Designing a minibinder against cytochrome c oxidase assembly factor 6

The target is cytochrome c oxidase assembly factor 6 homolog, a small mitochondrial protein that helps build respiratory complex IV. Its site is mostly helical. Arg9, Cys12 and Trp13 lie near Pro45 in a loop, and a helical stretch displays the aromatic residues Trp48, Tyr51, Tyr58 and Phe61 alongside positively charged Lys50, Lys54 and Arg55.

Target sequence: MAAPSMKERQVCWGARDEYWKCLDKNEDDASQCKKLRSSFESSCPQQWIKYFDKRREYLKFKEKFEAGQFQPSDSTSKS

Starting binder: NHPPTLREQIRANQSSAREMRRKLAKVERQLAAAQAGRAKEGEFTPTPEDVAHIRDFIQHFITMIERLTIALIKANQ

Folding the sequences together gives this model.
Amino acid sequence: MAAPSMKERQVCWGARDEYWKCLDKNEDDASQCKKLRSSFESSCPQQWIKYFDKRREYLKFKEKFEAGQFQPSDSTSKS
Amino acid sequence: NHPPTLREQIRANQSSAREMRRKLAKVERQLAAAQAGRAKEGEFTPTPEDVAHIRDFIQHFITMIERLTIALIKANQ
């Protein structure tokens, strides 16, 4: 008998991939991807949703950092 | 609203590393329970590869903190 958690895991991974593809096509505009976001949230346990969201945020930050787009350095001004 | 400063980005990476360490501990407990035959809840059972991937991800935050800290020190000189 196949374990239900293995199949549910594959559904979760697939929903994540479709959501990430939609974000890629829409320049990370999540408002264009709400249906796929809902499917992703319904298919995955909460801890994996948070992990995948954090991983995508990091990948986008790393891409900007390596492309030289990280934030301008602050001088030691008053803030 | 202004773009995040180097200090704000360091704090964000530190917070993310702490969050990921908490999630790693939970995932490690789930894996250990599954390996001991206690995976009875039907939740996703993590694999050793999942654990290794989360550990690697934490290391990325630590490395980024180091690089941002160096940049902050140079900006203050």

The binder has 77 residues, with two helices joined by a loop. All structures and binding effects described here are computed rather than measured. Each mutant is made from, and compared with, the best design so far, called the baseline.

The first mutant, Phe57→Leu, is predicted to bind more weakly than the starting baseline. From helix 2, Phe57 lies against the target's Tyr51, Lys54, Arg55 and Tyr58. The smaller leucine may supply too little contact in this version of the binder, but the mutant cannot be placed reliably on the target, so its contacts are unknown. The change is dropped.

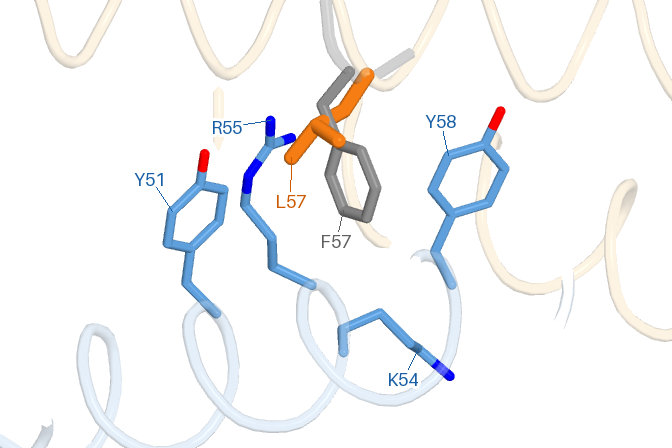
Phe57→Leu is overlaid on the earlier pose, with the old side chain gray, the new one orange, and target Tyr51, Lys54, Arg55 and Tyr58 blue. The close-ups each come from a single predicted structure, whose polar contacts are dashed; the text counts only contacts that most of the models share.

With Lys23→Phe applied, predicted binding is greatly enhanced. The lysine in helix 1 only grazes target Gln47, whereas phenylalanine packs against Gln47, Trp48 and Tyr51. A flat, nonpolar ring probably suits this aromatic patch better than a flexible, charged chain. The binder's Pro4 and Leu6 also gain backbone hydrogen bonds to target Ser73 and Asp74. This mutant becomes the baseline.

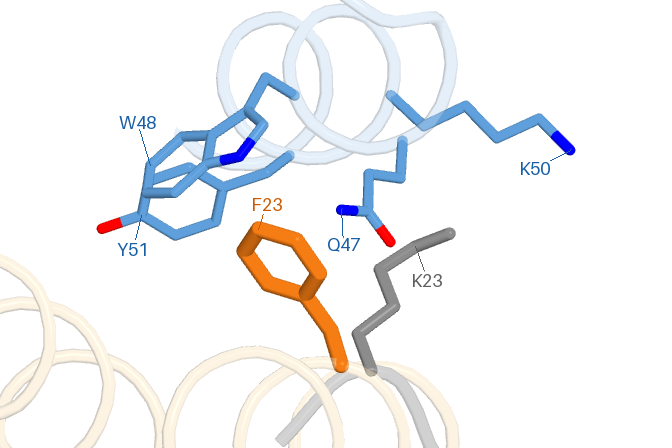
Lys23→Phe is shown with target Gln47, Trp48, Lys50 and Tyr51.

With Phe44→Ile + Phe61→Tyr, computed binding goes up. In the binder's loop, Ile44 keeps the contacts with target Glu8, Arg9, Cys12, Trp13 and Pro45 but lets go of Trp48. In helix 2, Tyr61 meets target Lys54 and Tyr58 as its predecessor does, and Leu68 now reaches the target's own Phe61. These similar contacts do not reveal which change helps. Both are carried forward.

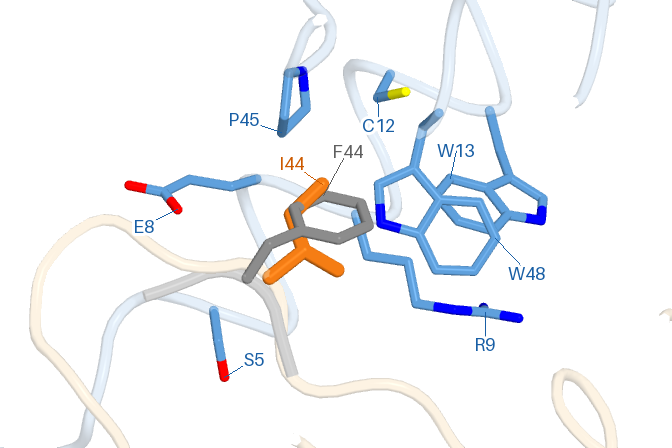
Phe44→Ile is shown with target Glu8, Arg9, Cys12, Trp13, Pro45 and Trp48.

Phe23→Tyr + Glu43→Asp weakens predicted affinity. Tyr23 hydrogen-bonds to the backbone of target Gln47 but loses Trp48, as does the binder's Val27. Loop residue 43 only skims target Ser5 and Glu8 in either form. The added hydroxyl may pull the ring out of its seat, though neither change is tested alone. The baseline stands.

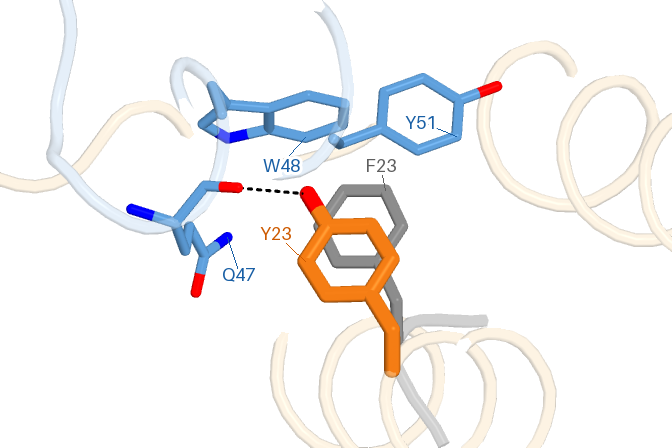
Phe23→Tyr is shown with target Gln47, Trp48 and Tyr51.

In silico, the affinity of Leu6→Phe + Gln9→Phe declines relative to the baseline. Near the start of helix 1, residue 6 trades target Pro72 and Asp74, including a backbone hydrogen bond, for Phe70. Residue 9 leaves target Phe61 and Phe70 and finds no lasting partner. The salt bridge from binder Glu19 to target Lys54 also goes. The rings seem to disturb more than they add, and neither is kept.

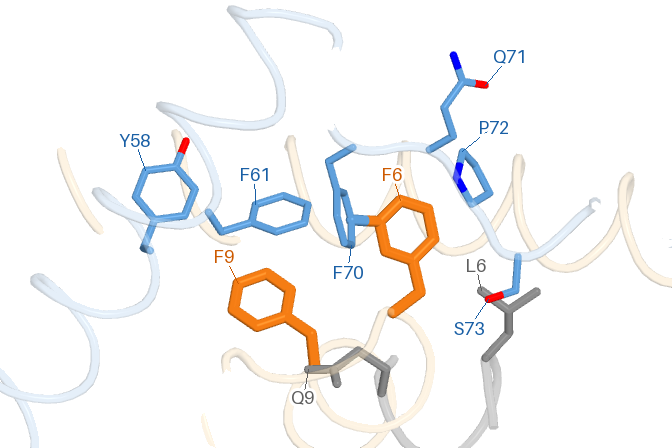
Leu6→Phe + Gln9→Phe is shown near target Phe61, Phe70 and Pro72, with the old binder overlaid on the new pose.

Introduced into the binder, Ile44→Trp + His53→Glu lowers modelled affinity. Trp44 covers much the same target patch as isoleucine, exchanging Glu8 for Pro4. In helix 2, His53 has a backbone hydrogen bond with target Arg55, while Glu53 only brushes Arg55 and Tyr51, forming no salt bridge despite its charge. Either the extra bulk or the lost bond could be responsible. Both changes are dropped.

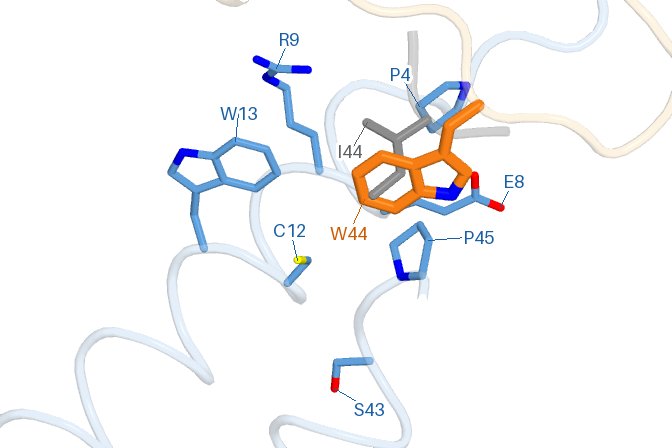
Ile44→Trp is shown with target Pro4, Glu8, Arg9, Cys12, Trp13 and Pro45.

The Phe23→Met mutant is predicted to bind about as strongly as the baseline. Methionine reaches the same target residues, Gln47, Trp48 and Tyr51, suggesting that nonpolar coverage matters more here than a ring. Binder Lys26 loses its hydrogen bond to target Gln47 at no evident net cost. Phe23 stays.

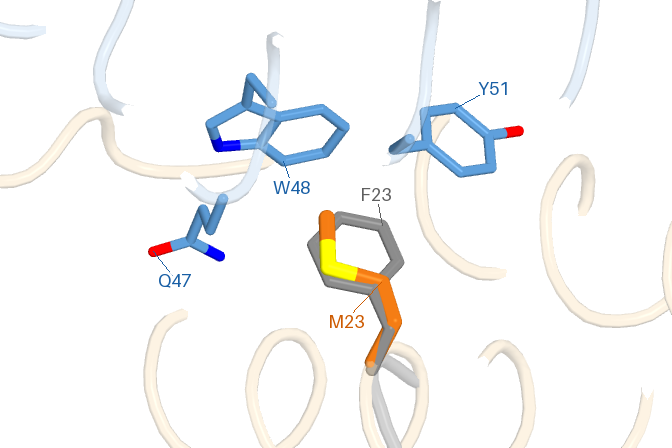
Phe23→Met is shown with target Gln47, Trp48 and Tyr51.

With Phe57→Tyr applied, binding is expected to be reduced. Tyrosine holds target Tyr51, Lys54 and Tyr58 but loses Arg55, and contacts near the binder's N terminus fall away. Gains elsewhere, including a salt bridge from binder Glu19 to target Lys50, apparently do not compensate. The hydroxyl may fit poorly here, and the change is not kept.

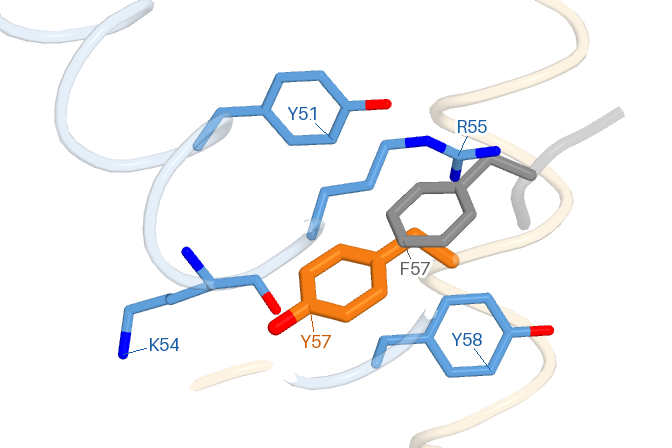
Phe57→Tyr is shown with target Tyr51, Lys54, Arg55 and Tyr58.

With Ser16→Asp + Gln35→Glu + Phe57→Leu, predicted binding goes up. In helix 1, Asp16 turns a hydrogen bond with target Lys54 into a salt bridge, while residue 35 has no stable partner before or after. Leu57 keeps target Tyr51, Lys54 and Tyr58 but not Arg55. The pose shifts, shedding N-terminal contacts while binder Ile44, Thr45 and His53 gain contacts with target Trp48, Arg9 and Arg55, respectively. The salt bridge is a plausible contributor but is not isolated. All three changes enter the baseline, including a leucine that is unfavorable alone in the starting design, so a change must be judged in context.

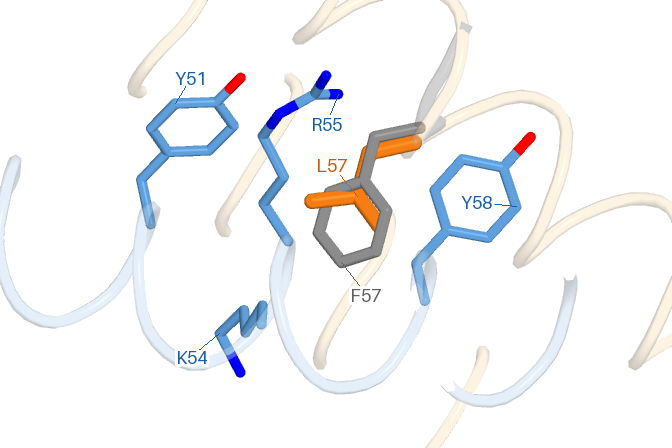
Phe57→Leu is shown with target Tyr51, Lys54, Arg55 and Tyr58, with the old binder overlaid on the new pose.

Val27→Leu + Thr47→Asn sharply weakens computed affinity. Val27 in helix 1 rests on target Trp48, and Thr47 in the loop lightly touches target Arg9. The mutant docks differently, with Leu27 on target Phe65 and Asn47 lacking a steady contact. The longer leucine may not fit beside Trp48, although the loop change could also matter. Neither is retained.

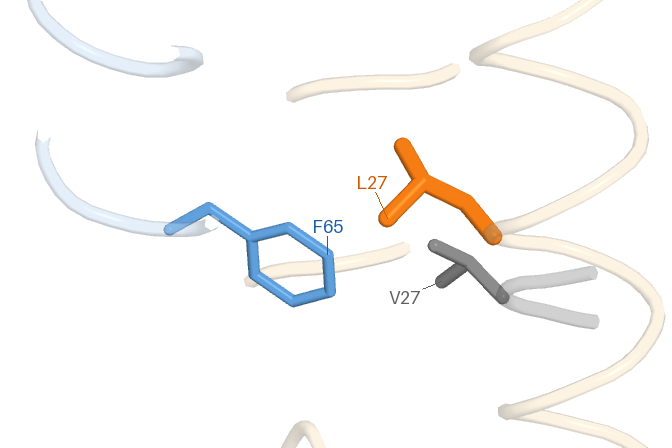
Val27→Leu is shown with target Phe65, with the old binder overlaid on the new pose.

In silico, the affinity of Asp50→Ile falls far below the baseline. Asp50 in helix 2 forms a salt bridge with target Arg9 and leans on Trp48. Isoleucine cannot pair with a charge, and it meets target Phe61 in a shifted pose. This single change suggests that the aspartate helps hold the binder in register. Asp50 stays.

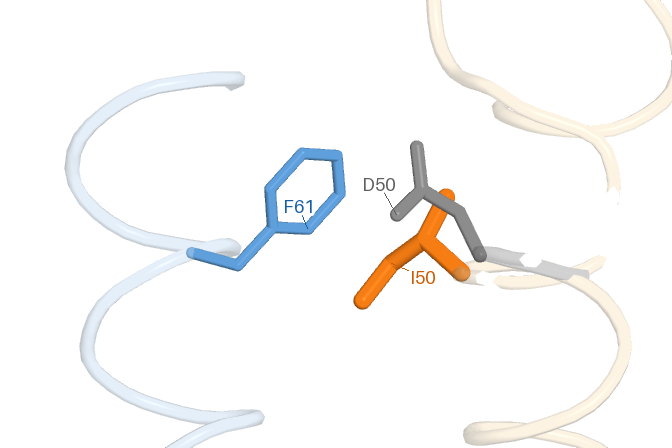
Asp50→Ile is shown with target Phe61, with the old binder overlaid on the new pose.

Introduced together, Glu41→Gln + Ile54→Arg + Asp56→Tyr severely compromises predicted affinity. Ile54 in helix 2 sits against target Tyr51, but Arg54 lies on target Phe61 in a different pose. Binder residue 41 stays unengaged, and residue 56 loses its faint touch on target Tyr58. A long, charged side chain at a nonpolar contact is a likely but unproven cause. The baseline is unchanged.

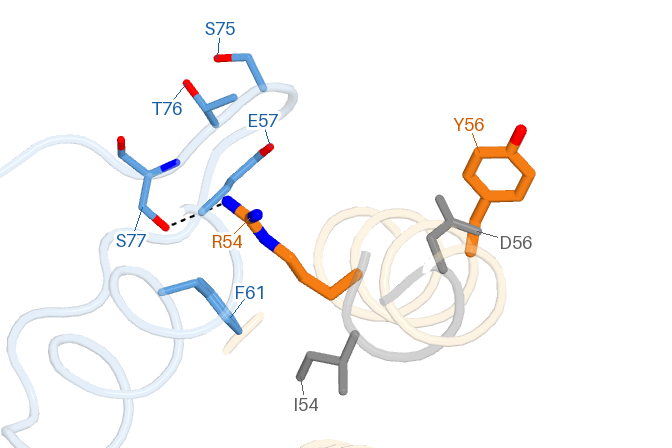
Ile54→Arg + Asp56→Tyr is shown near target Glu57, Phe61 and Ser75 to Ser77, with the old binder overlaid on the new pose.

The Ile54→Met mutant is modelled to bind about as well as the baseline. Methionine keeps target Tyr51 and adds Trp48, while binder Val27 loses Trp48 and binder Glu19 loses its salt bridge to target Lys54. Gains and losses may cancel, and the position appears to accept another nonpolar chain. Ile54 remains.

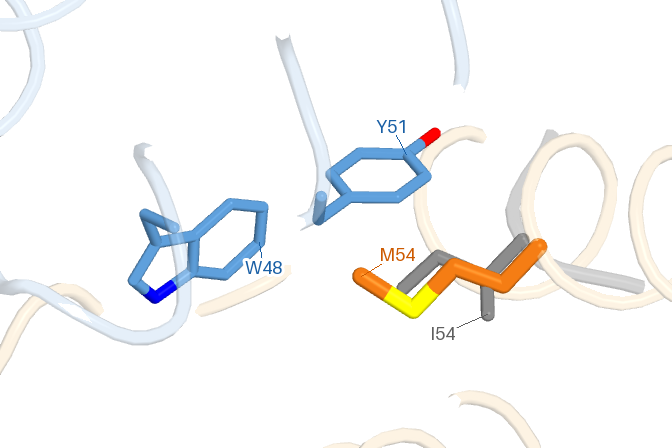
Ile54→Met is shown with target Trp48 and Tyr51.

With Glu41→Tyr + Thr47→Asn + Asp50→Tyr applied, predicted binding is greatly reduced. Neither new loop residue holds the target steadily. The salt bridge to target Arg9 disappears, and Tyr50 meets target Phe61 and Phe70 in another pose. This fits a need for Asp50, though the other changes may contribute. All are discarded.

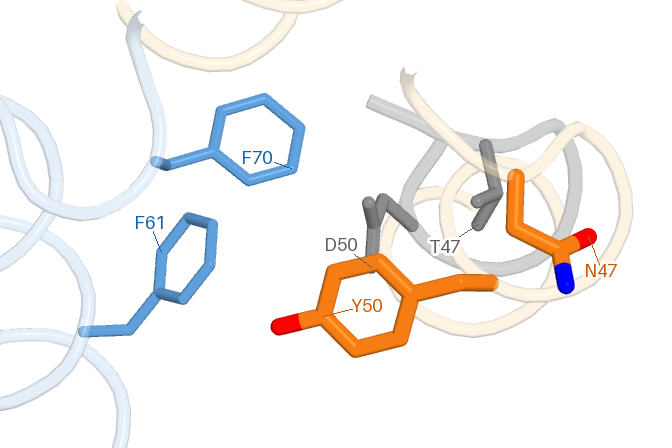
Asp50→Tyr + Thr47→Asn is shown with target Phe61 and Phe70, with the old binder overlaid on the new pose.

With Asp56→Gly + Leu57→Pro, computed binding goes down. Residue 56 still only grazes target Tyr58, while Pro57 keeps Tyr58 but loses target Tyr51 and Lys54. Glycine and proline both tend to destabilize helices, so a less stable helix 2 may compound the lost packing. The baseline stands.

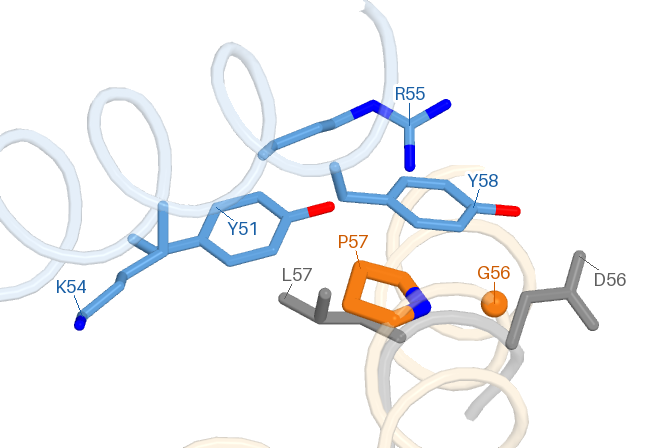
Leu57→Pro + Asp56→Gly is shown with target Tyr51, Lys54, Arg55 and Tyr58.

Thr45→Ile leaves predicted affinity about as it is. This loop residue hydrogen-bonds to target Arg9 through the backbone, which probably explains why the bond survives a new side chain. Added contact with target Ser5 brings no clear benefit, so Thr45 stays.

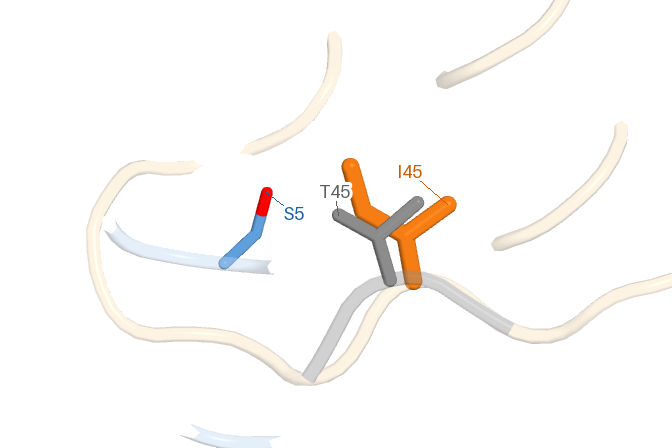
Thr45→Ile is shown with target Ser5.

In silico, the affinity of Asp16→Thr + Leu57→Val + His60→Ile declines steeply. Thr16 touches target Lys54 without a salt bridge. As the pose shifts, Val57 keeps target Tyr51 but trades Lys54 and Tyr58 for Arg55. Ile60 in helix 2 retains target Tyr58 and Phe61 and adds Lys62. The lost charge may matter, as may putting beta-branched residues into helices. None of the changes is kept.

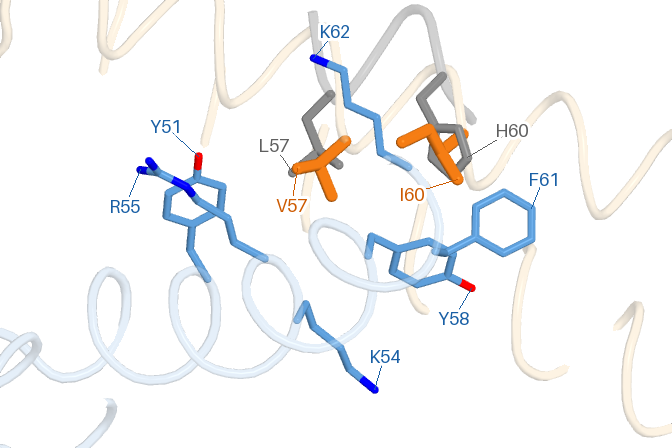
Leu57→Val + His60→Ile is shown with target Tyr51, Lys54, Arg55, Tyr58, Phe61 and Lys62.

Introduced into the binder, Pro4→Gln + Met20→Glu roughly conserves modelled affinity. Residue 4, in the N-terminal loop, has no lasting contact either way. Met20 in helix 1 lies against target Tyr51 and Lys54, which Glu20 scarcely reaches, so that packing seems dispensable here. The baseline is retained.

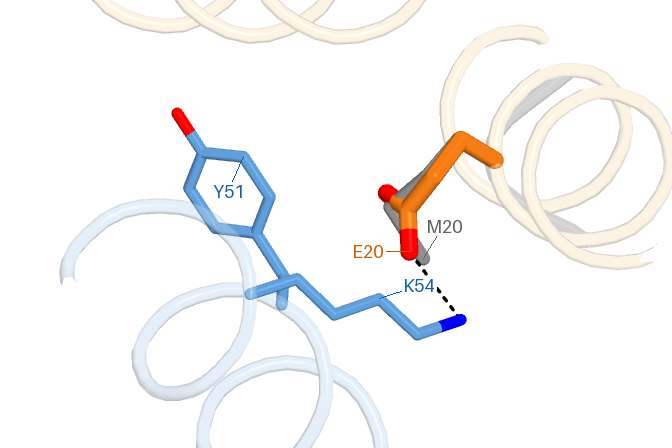
Met20→Glu is shown with target Tyr51 and Lys54.

The best design overall carries Ser16→Asp + Lys23→Phe + Gln35→Glu + Phe44→Ile + Phe57→Leu + Phe61→Tyr. It is predicted to bind far better than the start, with a confidently modelled interface.

Final binder: NHPPTLREQIRANQSDAREMRRFLAKVERQLAAAEAGRAKEGEITPTPEDVAHIRDLIQHYITMIERLTIALIKANQ

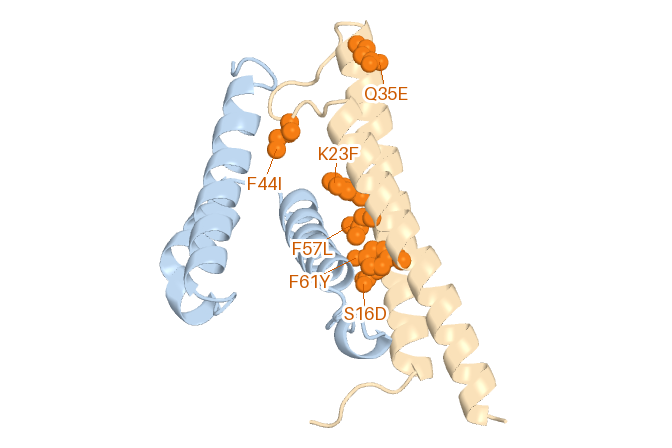
The final complex shows the target in pale blue and the binder in pale orange, with side chains that differ from the start as orange spheres.

The predictions favor a binder that covers the target's Trp48 and Tyr51 with nonpolar side chains: phenylalanine or methionine at binder position 23, isoleucine or methionine at 54, and valine at 27. Binder Ile44 covers the patch around target Cys12, Trp13 and Pro45, while binder Leu57 and His60 extend the interface to target Tyr58, although the choice at 57 depends on context. Around this core, the predictions favor acidic residues facing the target's positive charges, most clearly Asp50 opposite Arg9 and probably Asp16 opposite Lys54.

Binder positions 4, 20 and 45 tolerate the replacements tried. The predictions argue against a hydrophobic residue at 50, lysine at 23 and tyrosine at 57. Less certainly, because these come with other changes, they also disfavor tyrosine at 23, more bulk at 27 or 44, arginine at 54, and helix-breaking residues in helix 2.